The target is a DUF5675 domain-containing protein from Desulfovibrionaceae.

Target sequence: MNKIELVRVEQTGDATIGVFLINGNAVCWSLEEPWRDNQPDISCIPEGRYPLELEYSPSRGRRLWTIKEVPGRSYVRIHAGNTVDDTEGCPLTGTFPGRLKGQRAVLGSRKAFAVFMDAMPESGAAEVFVYNVAGYEF

Starting antibody Fv, numbered sequentially along each chain: VH: QVQLVQSGAEVKKPGASVKVSCKASGYNFTEYGIHWVRQAPGQGLEWMGYIEPYEGEAKYNEKFKGKATMTSDTSASTAYMELSSLRSDDTAVYYCARAYGDSSGLGYWGQGTTVTVSS VL: DIVMTQSPSTLSASVGDRVTITCKASQSISKKLAWYQQKPGKAPKLLISDASTLESGVPSRFSGSGSGTEFTLTISSLQPDDFATYFCQQGKGSPWTFGQGTKLEIK

The predicted pose of the binder on its target:
Amino acid sequence: MNKIELVRVEQTGDATIGVFLINGNAVCWSLEEPWRDNQPDISCIPEGRYPLELEYSPSRGRRLWTIKEVPGRSYVRIHAGNTVDDTEGCPLTGTFPGRLKGQRAVLGSRKAFAVFMDAMPESGAAEVFVYNVAGYEF
Amino acid sequence: QVQLVQSGAEVKKPGASVKVSCKASGYNFTEYGIHWVRQAPGQGLEWMGYIEPYEGEAKYNEKFKGKATMTSDTSASTAYMELSSLRSDDTAVYYCARAYGDSSGLGYWGQGTTVTVSS
Amino acid sequence: DIVMTQSPSTLSASVGDRVTITCKASQSISKKLAWYQQKPGKAPKLLISDASTLESGVPSRFSGSGSGTEFTLTISSLQPDDFATYFCQQGKGSPWTFGQGTKLEIK
């Protein structure tokens, strides 16, 4: 079982910033929506363990890692983007966190996406553990 | 370098069929769908559908269902589109194309294949 | 089908002008909008993806904006190489659809 972690380290009214780990190795930063009660399109997903599957995305024209079995959600895919305006509840990849026009962001997103795709396993089952870092003030 | 190289121009009579090939190179062929777009003379662009080579599944614009058949050969890194029961209004340039990165846009295009249907 | 309507259909301009082409979708497509340039006898060239992302090798005088149903392509200072036909395309819904095109002509 390949183990991926999405470790959320900062949550503000703007966005949720985290880190992707693949089999224990930190790979890139992440950005998600703030938590809004798991509402489709505007919320990050609940904490939990979810199967990851590589699935064809018609809207993106390629296969993308998809977080499966999220209650009330479908097509939660890991892809490139800089701010919450670039996602409808999907985790985005980034080389480093920052700000764009006053908005919380991840930068170097397409480069980080390429790194993430290269680091993901070529075979075997995959699972993502999504969780908040406990006890941290950011 | 990502490249899409299409087969050459075809002249056909009404009622015939044609199979256009699109050979891909410079990337892992099964990771991206191959889209087909047509452009009739002096007209705009029209999306026909795609083949995604990993599962071998095609999706069609309803307008072209029954007219077009999209397939792929993973061992040859080649996508195919067959047009059946050709009519004069099937005369067009047919492009294959692939997405750029994970964007919703088609960043790589074949050179186009002109299909001319005339009596 | 999501209908993409471009305006204007033809645009006459001079080198150095700032030009704007508008694309309207019949329903929300979020930011799943691409802009293409096409010259006679050539395949389309992707300029902008995801409404505002400038593609590699595309001059910085090109920019895109918009979300939902209204989108613009802007050329800040028109160059001779920019006279061509421009298409928008939505990738939100199946089938993918293109606008009817805007021909940009030298004045």

Every structure and effect on binding below is a computer prediction, not a measurement.

The first mutant, light-chain W96V, is predicted to bind much more weakly than its parent, the starting design. The CDR-L3 tryptophan rests against target S59, and with valine the model finds no reliable placement for the antibody. A small branched side chain probably cannot fill the space the indole leaves.

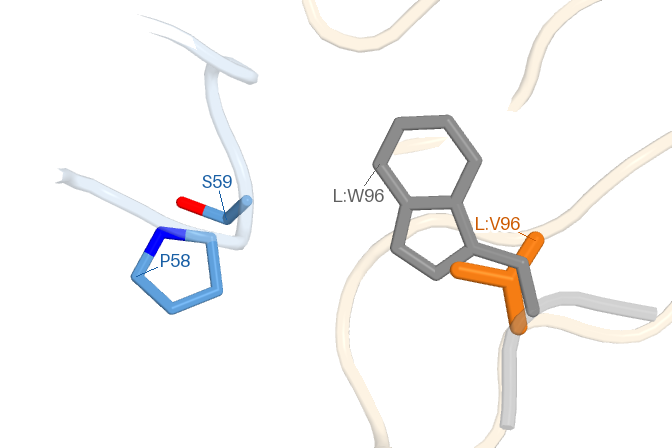
Light-chain W96V beside target P58 and S59, with the old side chain gray, the new one orange and target residues blue. These views use one predicted model apiece and draw its polar contacts as dashes; the description keeps to bonds found in a majority of the models.

With heavy-chain H35Y in CDR-H1, computed binding goes down. Histidine only grazes target Y56 and G61, whereas tyrosine hydrogen-bonds to Y56 and the P58 backbone and leans on G61. Elsewhere, heavy-chain D102 trades target A80 for R110, and light-chain K31 loses its salt bridge to target D86. The local gains seem not to repay that rearrangement.

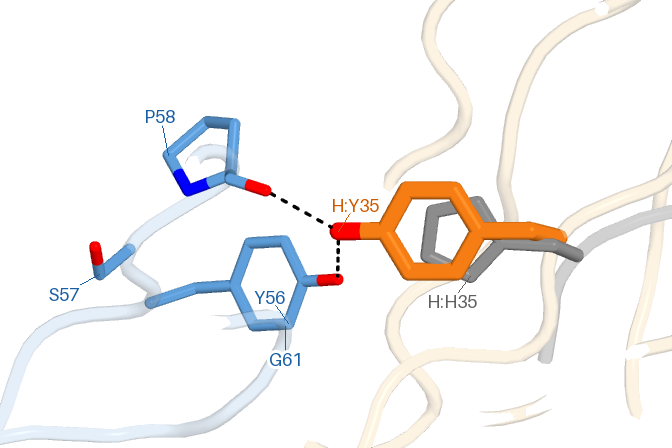
Heavy-chain H35Y with target Y56, P58 and G61.

Heavy-chain Y54F leaves predicted affinity about the same, so the parent stays. Either ring at this CDR-H2 position lies against target R63, suggesting that the hydroxyl adds little.

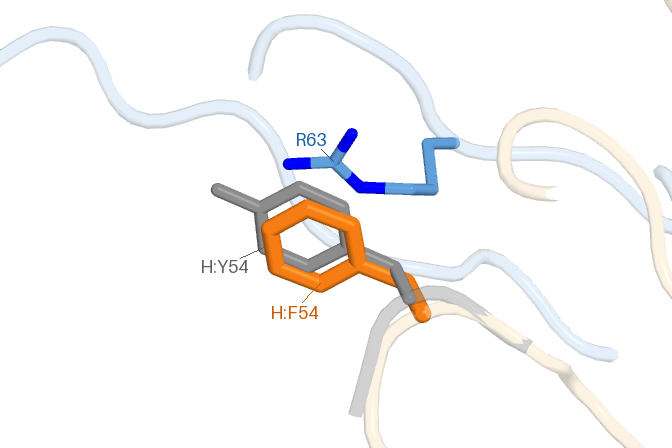
Heavy-chain Y54F beside target R63.

The modelled interface deteriorates with light-chain S30Y. The CDR-L1 serine hydrogen-bonds to target E88; tyrosine instead bonds to the backbone of target D85 and T87 and presses against T87 and E88. A compact hydrogen-bond donor may suit this acidic patch better than a bulky ring.

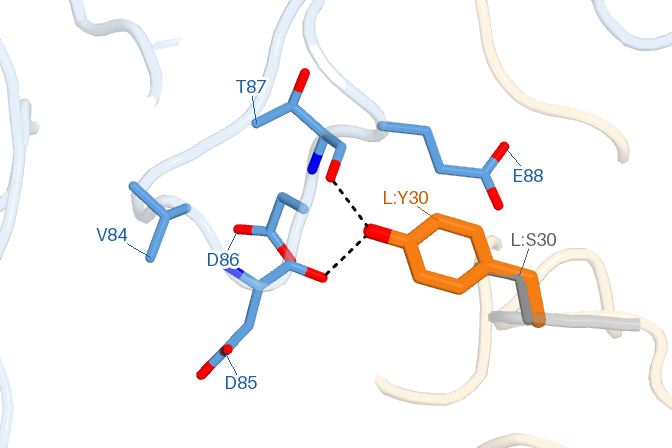
Light-chain S30Y with target residues V84 through E88.

Light-chain S30E makes predicted affinity fall sharply. No dependable pose emerges, plausibly because a small donor to target E88 becomes a longer, negative side chain that repels it.

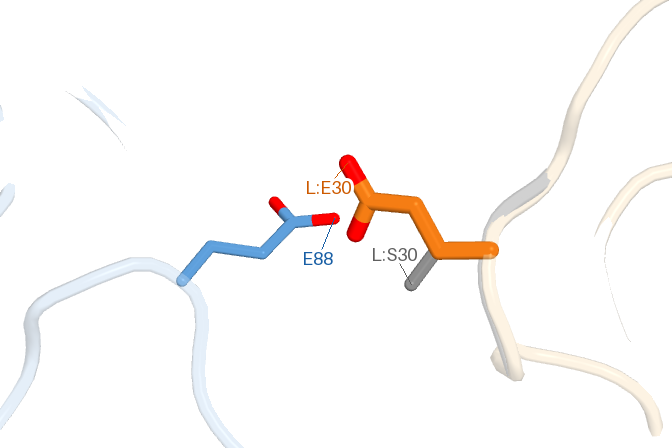
Light-chain S30E laid onto the parent's pose, near target E88.

Light-chain E55D, in CDR-L2, is far less likely to bind, by the model. Glutamate forms a salt bridge with target R110, while the mutant has no convincing docking. Aspartate keeps the charge but is a methylene shorter, so reach probably matters.

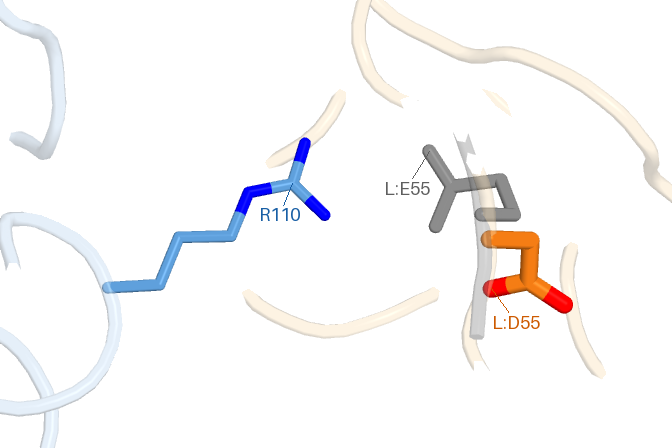
Light-chain E55D with target R110.

Combining heavy-chain T30W with light-chain S30N sends computed binding steeply down. In the parent, the threonine just brushes target R63 and the serine bonds to target E88. The mutant cannot be placed reliably, and neither change can be blamed separately.

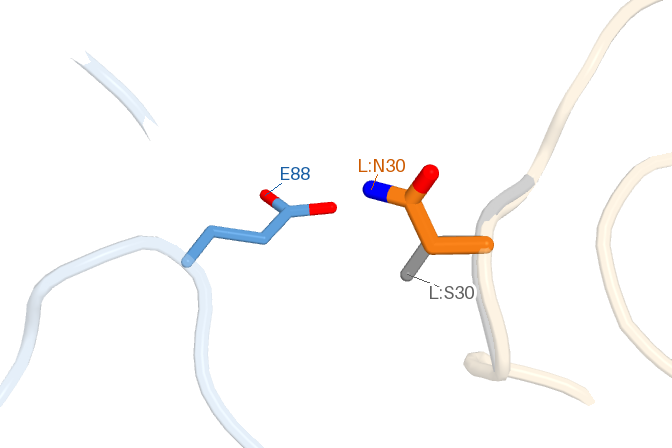
Light-chain S30N laid onto the parent's pose, near target E88.

Light-chain K32F and P95I together are predicted to bind far more weakly. The CDR-L1 lysine lies against target S59 and hydrogen-bonds to it, while the CDR-L3 proline has no lasting target contact. Phenylalanine cannot supply that bond, but the mutant's pose is too uncertain to show what happens.

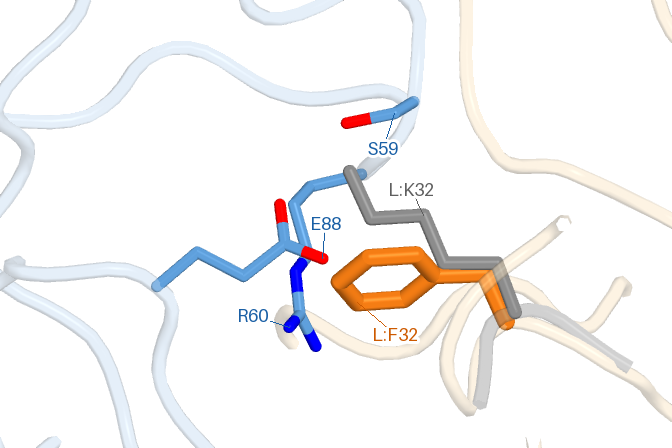
Light-chain K32F laid onto the parent's pose, with target S59, R60 and E88.

Predicted affinity falls a long way with heavy-chain E52R in CDR-H2. Both side chains sit against target Y56, but heavy-chain Y50 loses touch with target P58. That hardly explains so large a drop; reversing the charge near an arginine-rich target stretch may contribute.

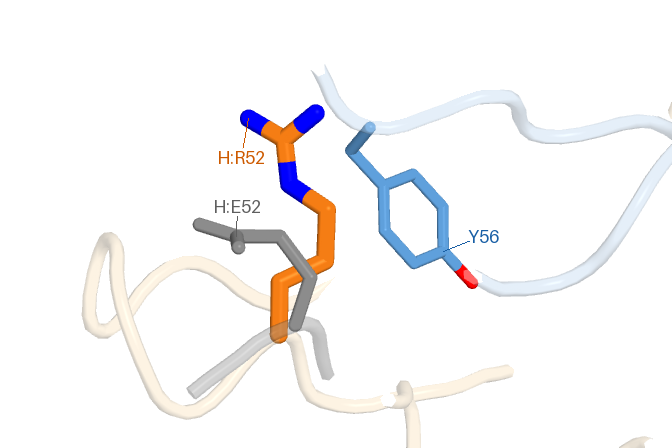
Heavy-chain E52R beside target Y56.

With light-chain P95I alone, the modelled interface improves, and this mutant becomes the parent. Neither residue touches the target consistently. However, light-chain S94 now meets target P58 and light-chain W96 hydrogen-bonds to the P58 backbone, while light-chain K92 loses its salt bridge to target E88. Replacing the rigid proline probably lets CDR-L3 settle differently. The result also points to K32F as the damaging change in the earlier pair.

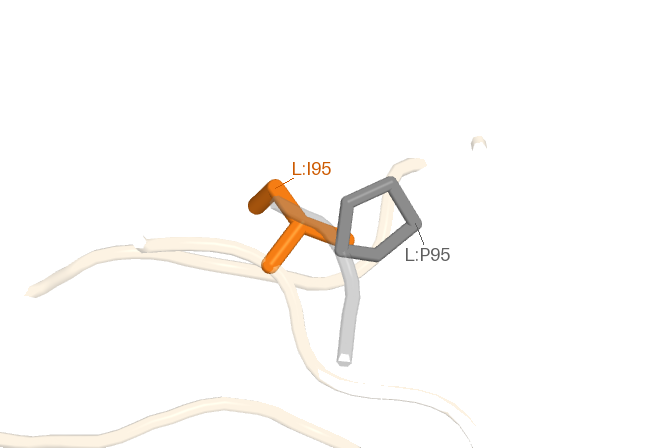
Light-chain P95I, with no target residue close enough to draw.

Light-chain E55Q takes computed binding far below that of the new parent. Glutamine has glutamate's length but cannot form the salt bridge to target R110, and no trustworthy pose results. Taken with E55D, this suggests that the position needs both charge and reach.

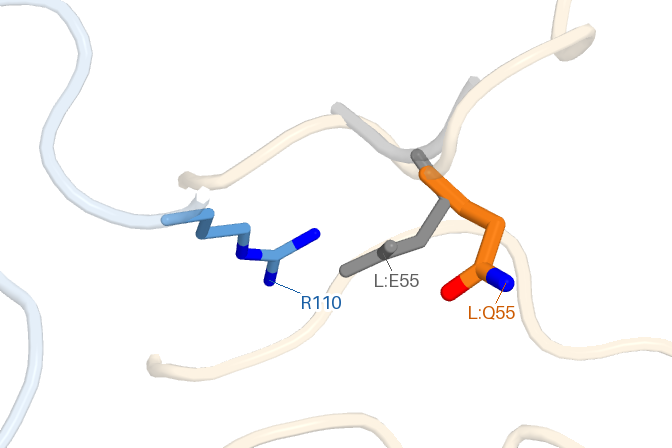
Light-chain E55Q laid onto the parent's pose, near target R110.

The CDR-H3 pair of heavy-chain A99D and D102L is less likely to bind, by the model. In the parent, A99 touches target G61, while D102 makes backbone-mediated hydrogen bonds with target R60 and A80 and nestles against R62, A80 and F113. The mutant docks differently: its D99 meets target L100 and the K101 backbone, and its L102 lies against target R99 and Q103. Either change could drive the move.

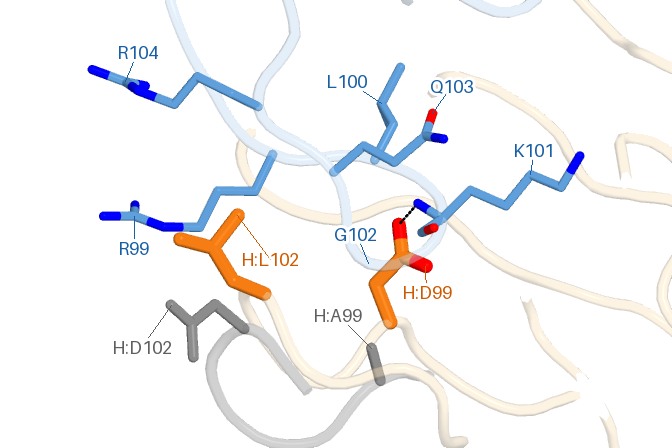
Heavy-chain A99D and D102L near target R99 through R104, with the parent laid onto the new pose.

Heavy-chain Y50W is predicted to bind more weakly. Both rings at this CDR-H2 position contact target Y56 and P58, so the contacts do not explain the loss.

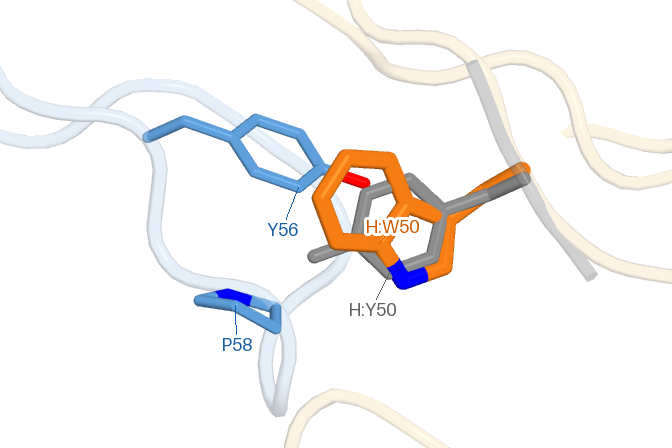
Heavy-chain Y50W with target Y56 and P58.

The modelled interface deteriorates badly with heavy-chain A99F. Phenylalanine keeps alanine's contact with target G61 and adds R60, but the neighboring contacts shift. Heavy-chain Y100 leaves target R110, heavy-chain G101 bonds to target R62, and heavy-chain D102 gives up its hydrogen bonds with target R60 and A80 in favor of R110. The ring is probably too large to fit without displacing CDR-H3.

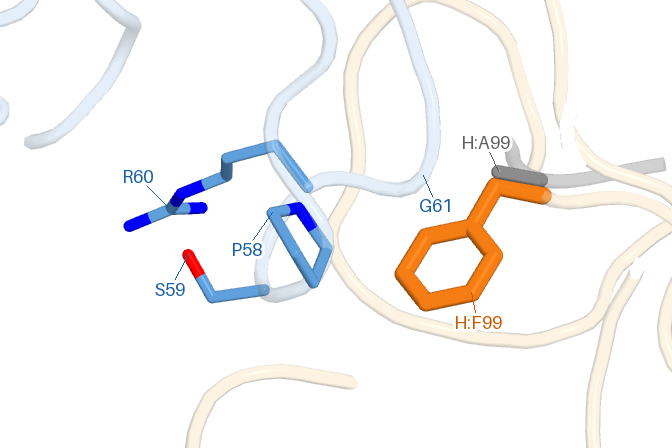
Heavy-chain A99F with target residues P58 through G61.

When heavy-chain Y100D and G101S are made together, predicted affinity rises, and both are carried forward. Tyrosine simply rests on target R110, whereas aspartate forms a salt bridge with it. Glycine only skims target R60 and R62, whereas serine makes a backbone hydrogen bond to R62. Heavy-chain D102 also gains a salt bridge to target R60. A more acidic loop plausibly suits these arginines, though neither change is tested alone.

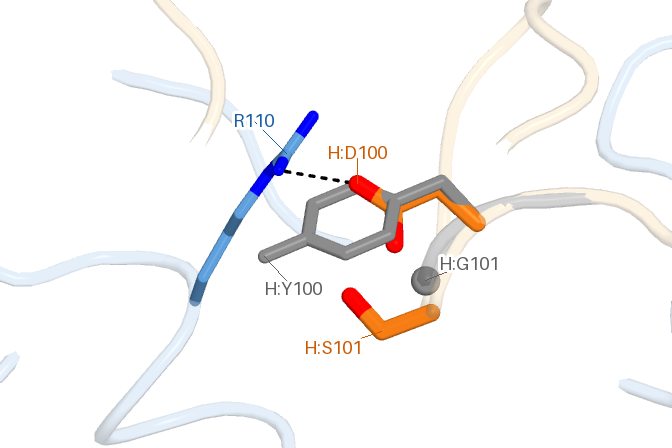
Heavy-chain Y100D and G101S with target R110.

Heavy-chain E31M, in CDR-H1, is predicted to bind more tightly and is kept. The parent's glutamate forms a salt bridge with target R62. Methionine gives that up and lies against target L54 and R63, preserving the backbone-to-backbone hydrogen bond with R63. Covering a leucine and the nonpolar stem of an arginine may be worth more here than a charge pair that competes with water.

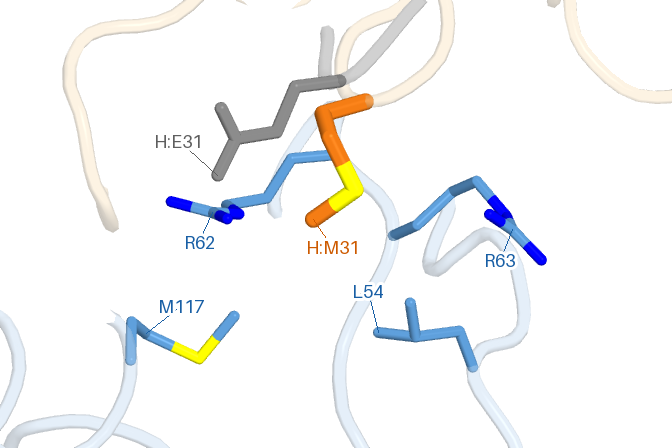
Heavy-chain E31M with target L54, R62, R63 and M117.

The best design carries light-chain P95I and heavy-chain E31M, Y100D and G101S. Its interface is modelled with confidence, and it is predicted to bind much more tightly than the starting Fv.

Final sequence: VH: QVQLVQSGAEVKKPGASVKVSCKASGYNFTMYGIHWVRQAPGQGLEWMGYIEPYEGEAKYNEKFKGKATMTSDTSASTAYMELSSLRSDDTAVYYCARADSDSSGLGYWGQGTTVTVSS VL: DIVMTQSPSTLSASVGDRVTITCKASQSISKKLAWYQQKPGKAPKLLISDASTLESGVPSRFSGSGSGTEFTLTISSLQPDDFATYFCQQGKGSIWTFGQGTKLEIK

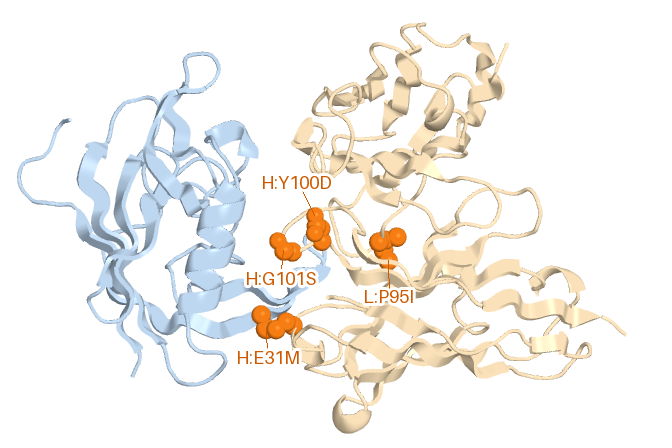
The whole final complex, with the target pale blue, the antibody pale orange and the changed side chains as orange spheres.

For this target, the predictions favor acidic side chains facing R60 and R110: heavy-chain D100 and D102 and light-chain D50 and E55, where neither aspartate nor glutamine substitutes for the glutamate. Backbone hydrogen bonds from heavy-chain positions 31, 33, 101 and 102 hold target R60 through R63, and methionine at heavy-chain 31 suits target L54. Around target Y56, P58 and S59, the model prefers heavy-chain Y50 and E52 and light-chain K32 and W96, helped by isoleucine at light-chain 95. Heavy-chain 54 accepts tyrosine or phenylalanine.

The predictions argue against bulk at heavy-chain 35 and 99, a larger ring at heavy-chain 50, arginine at heavy-chain 52, shrinking light-chain W96, and a large or acidic residue at light-chain 30. They also discourage gaining local contacts at the expense of heavy-chain D102's hydrogen bond to the target A80 backbone.